Scientist: A glycine sits in one helix of this site, a spot with no side chain among leucines and charged residues. The target is a bacterial HK97 gp10 family phage protein, and the binder is a nanobody.

The target sequence: MRPTIRVTGIDQCISFGDLISTNVSQAIEKETELGAKAVRKRERELAPVKSGLLRKSIVNRKGKYGISRMVRAKAPHAPLQEYGTKRGVKGKHFAERARRELMPGIQEKIRTAVRNEVRR

The starting nanobody: QVQLQESGGGTVQPGGSLKLSCSAAPELDLEEYAVGWFRQAPGQEREFVAGISALIGLTYYADSVKGRFTISRDNAMNAVYLQMNSVKAEDTAVYYCAAVDKIFPSDDPEEYDYWGQGTQVTVSS

Co-folded model of the target and the binder:
């Protein structure tokens, strides 16, 4: 199971109960893309592998539906480096640390961008 | 090595306002960098003032300037600003901007790779 972080603004639109206008959709998409880029960049900063294979495998991909992005570490060794094992290899949690550090700020930027588009 | 340029310094009365600018050549896209403002009074070490994260633009402030100063970025102008309000005599210093290819700014000047030459701010009655 490859470490994967989903960055999405769709829950913010549901929380506001509004139909997504073109302007609101564009604002969410902009902040979601910036957020995904930030998560990817931070995940690469925290990645433990000196060879860079793990870091090179961290990609940002468009989600299938809605305004969402997926940041995924695709290297075969990514699960071991992220989660570790029960028998003694400690996980580095590079993806989870990136998510924890950035997601609250990303969500607030998305919320603010939506708020700014719906206000008079 | 100078890749950043500060401007906007000058003399301002206590309680007044001043806006500093930090700009970079196009090959150094500040959106991709964490940017910090530092200041240095004579005989003192450089002190962190404010920082802005790469990309999403999260902001950070030293306790001594929180509520009075605001950091912002204009990606179209490839510039970062420091709006200084309610200035005090203690704010007198040379102000420097710095950049590093990381998400988060640091309060440690040694973490930064690019520096400007500085701009003098003098708060006097």
């Amino acid at each position: 199971m490859r470490p994967t972080i989903r960055v999405t603004g769709i829950d913010q639109c549901i929380s506001f109960g509004d139909l997504i206008s073109t302007n609101v959709s564009q604002a969410i998409e902009k902040e979601t893309e910036l957020g995904a880029k930030a998560v990817r960049k931070r995940e690469r900063e925290l990645a433990p592998v000196k060879s860079g294979l793990l870091r090179k495998s961290i990609v940002n991909r468009k989600g299938k539906y809605g305004i969402s992005r997926m940041v995924r570490a695709k290297a075969p060794h990514a699960p071991l480096q992220e989660y570790g094992t029960k028998r003694g290899v400690k996980g580095k949690h590079f993806a989870e640390r990136a998510r924890r550090e950035l997601m609250p700020g990303i969500q607030e930027k998305i919320r603010t961008a939506v708020r700014n588009e719906v206000r008079r | 090595q100078v890749q950043l340029q500060e401007s906007g310094g000058g003399t301002v009365q206590p309680g007044g306002s001043l806006k500093l600018s930090c700009s970079a050549a196009p090959e150094l896209d500040l959106e991709e960098y964490a940017v910090g403002w530092f200041r240095q009074a004579p005989g003192q070490e450089r002190e962190f003032v404010a920082g802005i994260s790469a990309l999403i633009g999260l902001t950070y402030y030293a306790d001594s300037v929180k509520g009075r100063f605001t950091i912002s970025r204009d990606n179209a102008m490839n510039a970062v600003y420091l709006q200084m309000n309610s200035v005090k005599a203690e704010d007198t210093a040379v102000y420097y901007c710095a950049a590093v290819d990381k998400i988060f700014p640091s309060d440690d000047p040694e973490e930064y790779d690019y520096w400007g030459q500085g701009t003098q701010v003098t708060v006097s009655s």

Numbering runs sequentially along each chain, without an antibody scheme. How do they meet?

Colleague: The structures and binding outcomes are all computed predictions, with nothing measured. In the binder's CDR2, Leu55, Ile56 and Leu58 lie against the target's helices, with Leu58 over that glycine, Gly105. In CDR3, Lys102, Ile103 and Phe104 cover the area around target Arg42 and Glu45. Binder Glu32 and Asp101 form salt bridges with target Lys37 and Lys41, respectively.

Scientist: What happens with glycine 57 to aspartate and leucine 58 to phenylalanine in the binder?

Colleague: Predicted affinity rises, and this mutant becomes the parent sequence. Phe58 keeps leucine's contacts with target Gly105 and Lys109, while the backbone hydrogen bond to Lys109 passes from binder position 57 to Ile56, which also gains target Ala38. A flat ring may suit the surface above a glycine, though either mutation could be responsible.

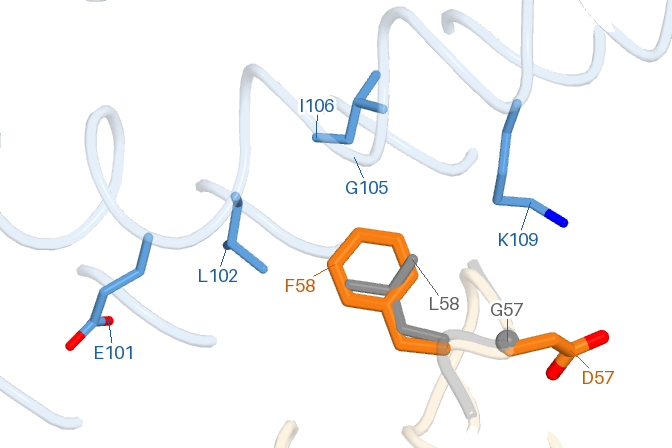
Glycine 57 to aspartate and leucine 58 to phenylalanine near target Gly105 and Lys109, with old side chains gray, new ones orange and target residues blue. Here and below, any dashes link polar atoms that lie close in one sampled model; the text goes by what most predictions agree on, which may be fewer bonds.

Scientist: And leucine 55 to phenylalanine with isoleucine 56 to valine?

Colleague: The pair is predicted to be helpful, and both join the parent sequence. Leu55 touches target Lys37 and Ala38, while Phe55 also reaches Leu34 and Lys41, plausibly using the lysines' hydrocarbon stems. Val56 keeps target Ala38 and its backbone hydrogen bond but stops packing against Ile106 and Lys109, and binder Glu32 loses its salt bridge. The ring's wider coverage may outweigh those losses.

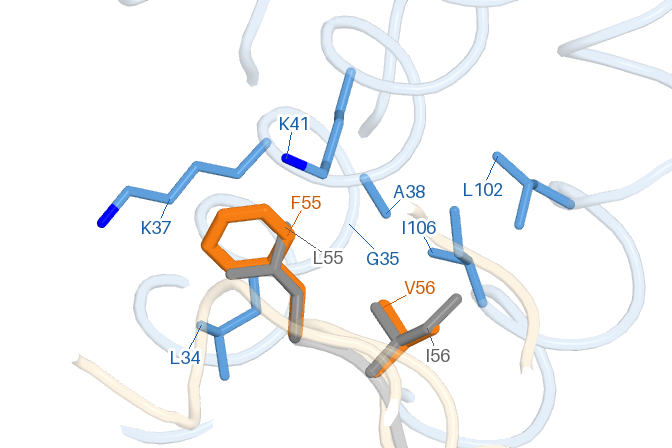
Leucine 55 to phenylalanine and isoleucine 56 to valine, beside target Leu34, Lys37, Ala38 and Lys41.

Scientist: What about phenylalanine 55 to leucine with aspartate 101 to phenylalanine?

Colleague: Predicted affinity falls sharply, and no reliable binding arrangement emerges. The mutant gives up both the ring at 55 and the charge that pairs with target Lys41, and either could matter.

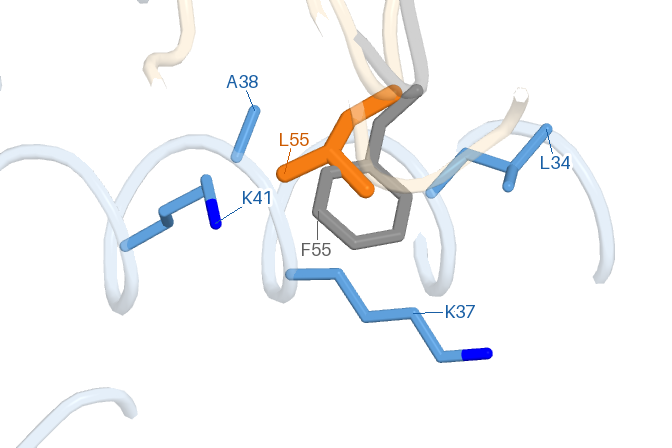
Phenylalanine 55 to leucine, overlaid on the parent's pose near target Leu34, Lys37 and Lys41.

Scientist: Phenylalanine 55 to glutamine, with phenylalanine 58 to tyrosine?

Colleague: That is predicted to be very harmful, and the binder cannot be placed with confidence. Both mutations add polarity where the parent packs plain rings, around target Ala38 and Gly105, which may make burial costlier.

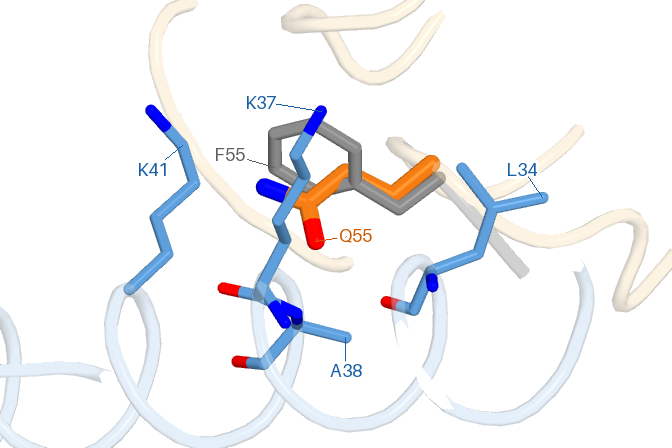
Phenylalanine 55 to glutamine, overlaid on the parent's pose near target Leu34 and Ala38.

Scientist: How does phenylalanine 58 to glycine fare with lysine 102 to serine?

Colleague: Predicted affinity decreases greatly, leaving no trustworthy pose. Binder Lys102 only grazes target Lys41 and Glu45 in the parent, so losing the ring over Gly105 seems the likelier cause, though the effects are not separated.

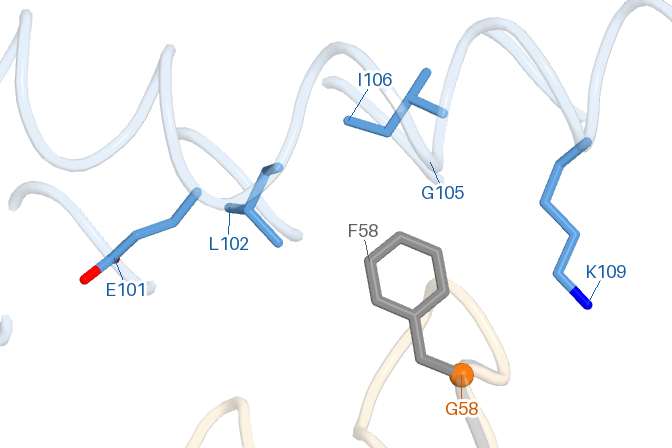
Phenylalanine 58 to glycine, overlaid on the parent's pose near target Gly105 and Lys109.

Scientist: What about glutamate 31 to lysine in CDR1, with aspartate 101 to tyrosine?

Colleague: This is predicted to be strongly harmful, and the binder docks differently. Position 31 loses its faint touch on target Leu34. Tyr101 packs against and hydrogen bonds to target Arg111, in place of the salt bridge to Lys41. That bridge may help hold the original orientation.

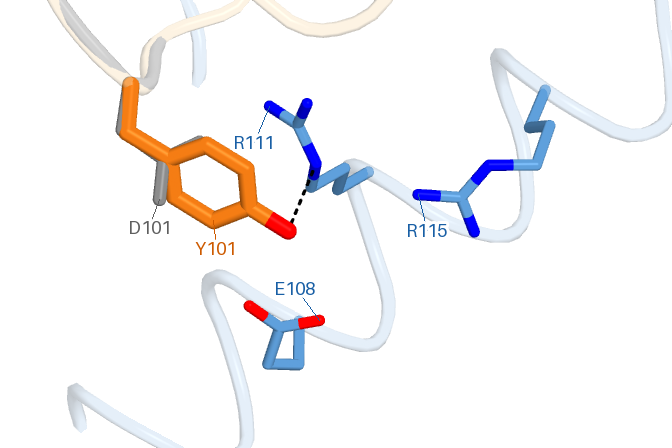
Aspartate 101 to tyrosine near target Glu108, Arg111 and Arg115, with the old binder overlaid on the new pose.

Scientist: And phenylalanine 58 to tyrosine alone?

Colleague: Predicted affinity decreases, though less than when glutamine 55 accompanies it. Tyr58 stays on target Gly105 and hydrogen bonds to the backbone there and at Leu102, but no longer packs against Lys109. Binder Ile103 gains target Glu45, while Phe55 loses target Leu34. The new bonds apparently do not repay the lost packing and the cost of burying a hydroxyl.

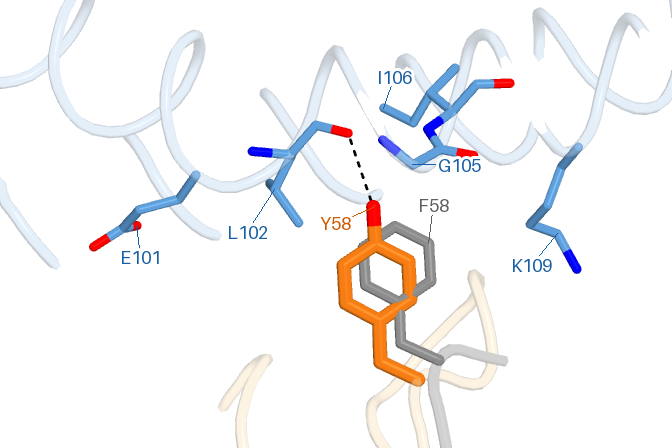
Phenylalanine 58 to tyrosine, beside target Leu102, Gly105 and Lys109.

Scientist: What does valine 56 to tryptophan do?

Colleague: Predicted affinity falls steeply, with no dependable pose. Valine sits against target Ala38, where there is probably too little room for an indole ring.

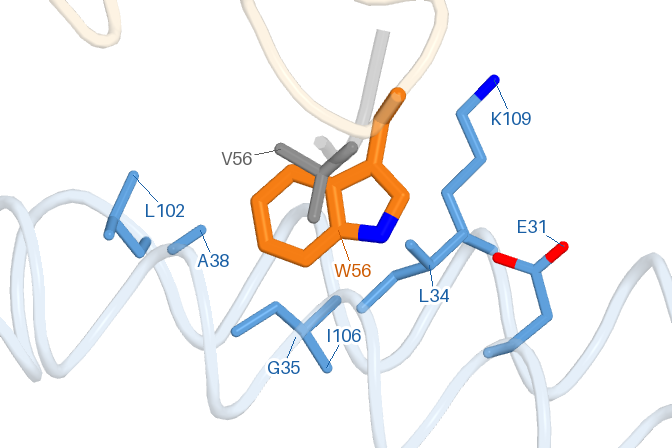
Valine 56 to tryptophan, among target Leu34, Gly35, Ala38 and Ile106.

Scientist: Phenylalanine 55 to lysine?

Colleague: By itself it is predicted to be very harmful, and the binder's placement becomes uncertain. The parent's ring spans target Leu34, Lys37, Ala38 and Lys41. Lysine likely sacrifices that packing while bringing a positive charge close to two others.

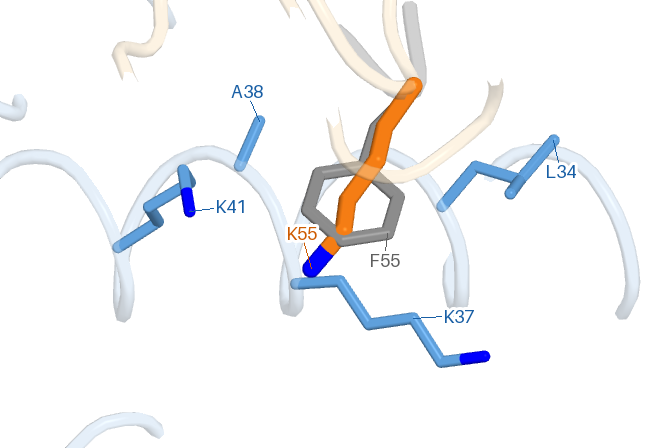
Phenylalanine 55 to lysine, overlaid on the parent's pose near target Lys37 and Lys41.

Scientist: How about phenylalanine 55 to tryptophan with phenylalanine 58 to aspartate?

Colleague: There is a large decrease in predicted affinity, without a convincing pose to explain it. Tryptophan may be too bulky over target Ala38, or aspartate may be a poor substitute for the ring over Gly105, even with Lys109 nearby.

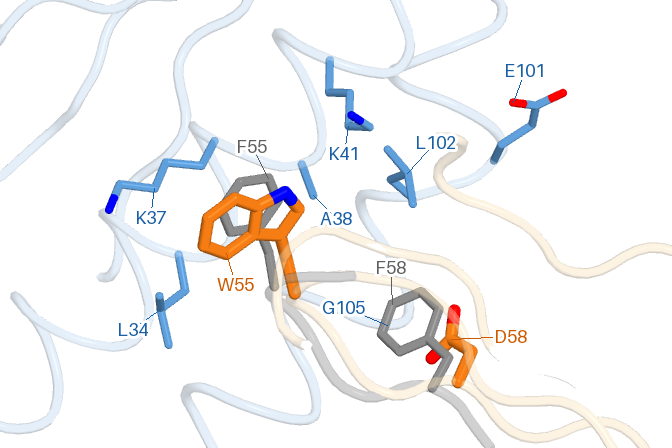
Phenylalanine 55 to tryptophan and phenylalanine 58 to aspartate, near target Lys37, Ala38 and Gly105.

Scientist: And valine 56 to methionine with phenylalanine 58 to glycine?

Colleague: Together they are predicted to be highly harmful. Met56 trades target Ala38 for Gly105, Ile106 and Lys109, while Gly58 makes no lasting contact and binder Phe104 loses target Leu102. Binder Glu31 gains target Leu34 and Glu32 recovers its salt bridge, but these gains apparently cannot replace the parent's packing.

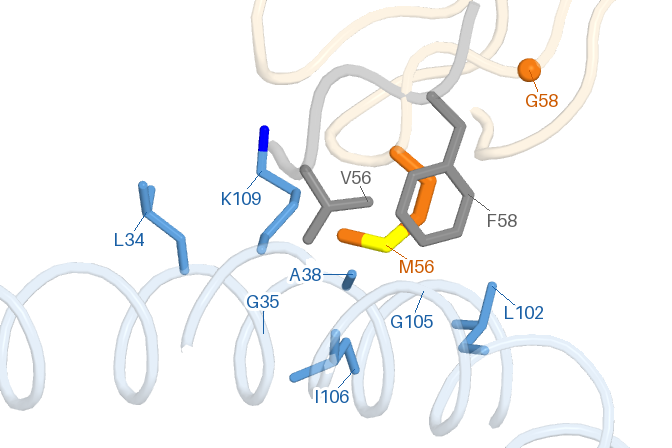
Valine 56 to methionine and phenylalanine 58 to glycine, near target Gly105, Ile106 and Lys109.

Scientist: What does isoleucine 103 to phenylalanine do?

Colleague: Predicted affinity increases, and the mutation enters the parent sequence. Phe103 keeps target Ala38, Arg42 and the backbone hydrogen bond to Glu45, exchanging Lys41 for Leu102. Binder Ala54 now meets target Lys41, and Val56 meets target Leu34. The ring probably helps by spanning the nonpolar surface from Ala38 to Leu102.

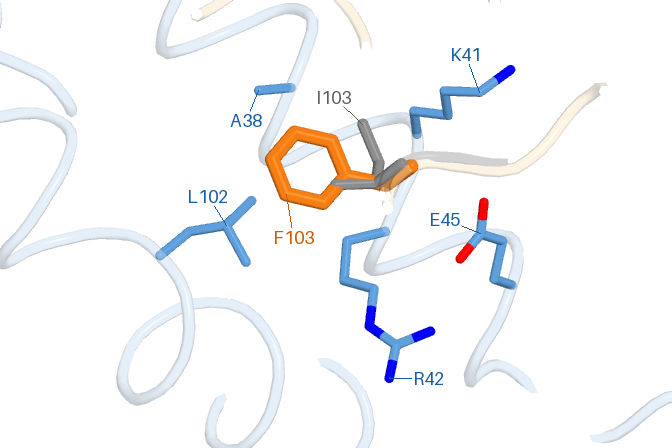
Isoleucine 103 to phenylalanine, among target Ala38, Arg42, Glu45 and Leu102.

Scientist: Lysine 102 to glutamate, with phenylalanine 104 to isoleucine?

Colleague: Predicted affinity falls a long way, and no clear pose remains. Binder Lys102 lies against target Glu45, which could repel a glutamate. Isoleucine may also cover target Arg42 and Leu102 less well than the ring does.

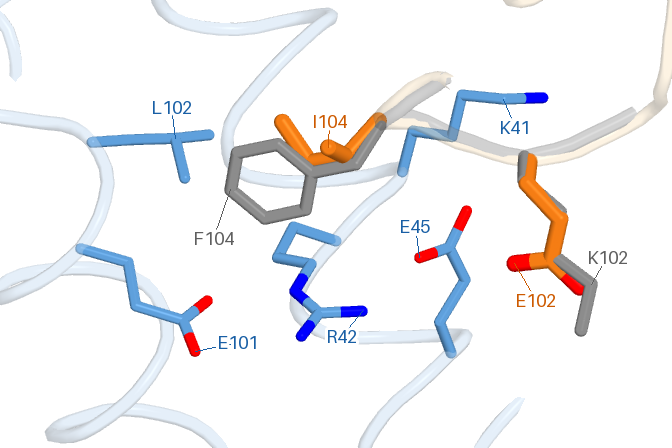
Lysine 102 to glutamate and phenylalanine 104 to isoleucine, overlaid on the parent's pose near target Arg42, Glu45 and Leu102.

Scientist: What about phenylalanine 55 to alanine with phenylalanine 103 to leucine?

Colleague: This mutant's predicted affinity decreases sharply. Leu103 keeps the same partners as the ring, but Ala55 loses target Leu34 and Lys41, and binder Phe58 loses its contact with target Leu102. New contacts from binder Glu31 and Val56 do not compensate. That points toward position 55, without excluding a cost at 103.

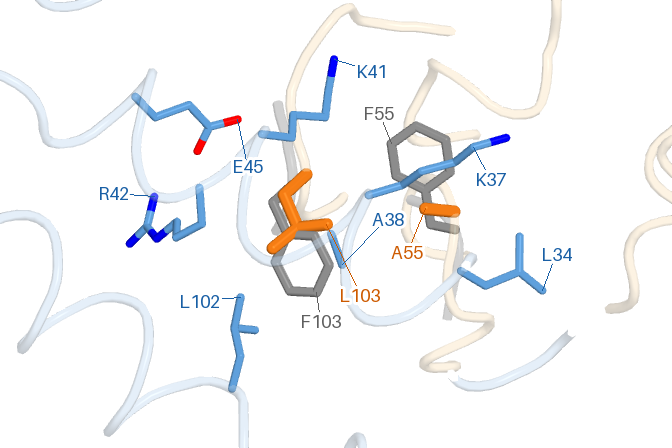
Phenylalanine 55 to alanine and phenylalanine 103 to leucine, near target Leu34, Ala38, Lys41 and Arg42.

Scientist: And phenylalanine 55 to methionine with phenylalanine 58 to isoleucine?

Colleague: The pair is predicted to be very harmful, with no reliable docking. Both replacements are hydrophobic, which suggests that ring shape or size matters over target Ala38, Gly105 or both.

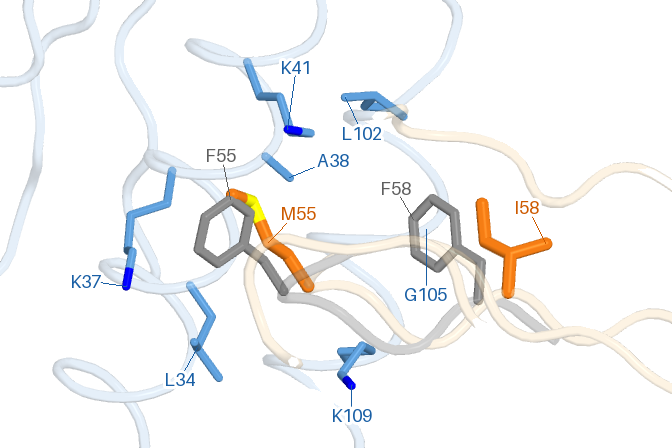
Phenylalanine 55 to methionine and phenylalanine 58 to isoleucine, near target Ala38, Gly105 and Lys109.

Scientist: How does aspartate 57 to glycine fare with phenylalanine 58 to serine?

Colleague: Predicted affinity falls greatly. The backbone hydrogen bond to target Lys109 simply shifts from binder position 57 to Val56. Ser58, however, holds none of the ring's contacts with target Leu102, Gly105 and Lys109, and binder Phe104 also loses Leu102. The missing ring is the more plausible cause.

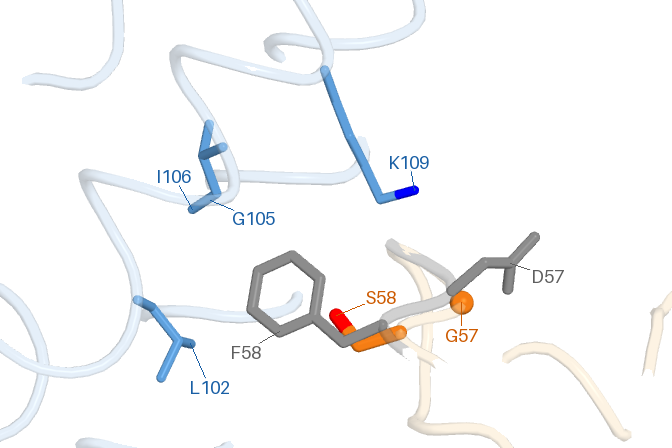
Aspartate 57 to glycine and phenylalanine 58 to serine, near target Leu102, Gly105 and Lys109.

Scientist: Which design comes out best overall?

Colleague: The one carrying Phe55, Val56, Asp57, Phe58 and Phe103. Its predicted affinity is far above that of the start, though confidence in the modelled interface is moderate.

Its sequence: QVQLQESGGGTVQPGGSLKLSCSAAPELDLEEYAVGWFRQAPGQEREFVAGISAFVDFTYYADSVKGRFTISRDNAMNAVYLQMNSVKAEDTAVYYCAAVDKFFPSDDPEEYDYWGQGTQVTVSS

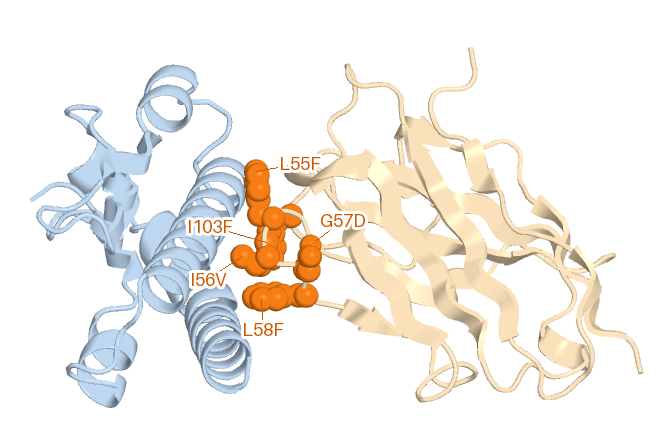
The whole final complex, with the target pale blue, the binder pale orange and side chains that differ from the start as orange spheres.

Scientist: So what does this target want from a binder?

Colleague: The predictions favor phenylalanines laid across its helices: binder position 55 over target Leu34, Lys37, Ala38 and Lys41, position 58 over Leu102, Gly105 and Lys109, and positions 103 and 104 against Arg42 and Leu102. Around them, the favored design has a compact nonpolar residue at 56, a CDR2 backbone hydrogen bond to target Lys109, Asp101 paired with target Lys41, and Lys102 beside target Glu45.

Single mutations argue against lysine at 55, tryptophan at 56 and tyrosine at 58. The predictions also disfavor shrinking the rings or changing the binder's charges at 101 and 102, though that evidence comes only from paired mutations.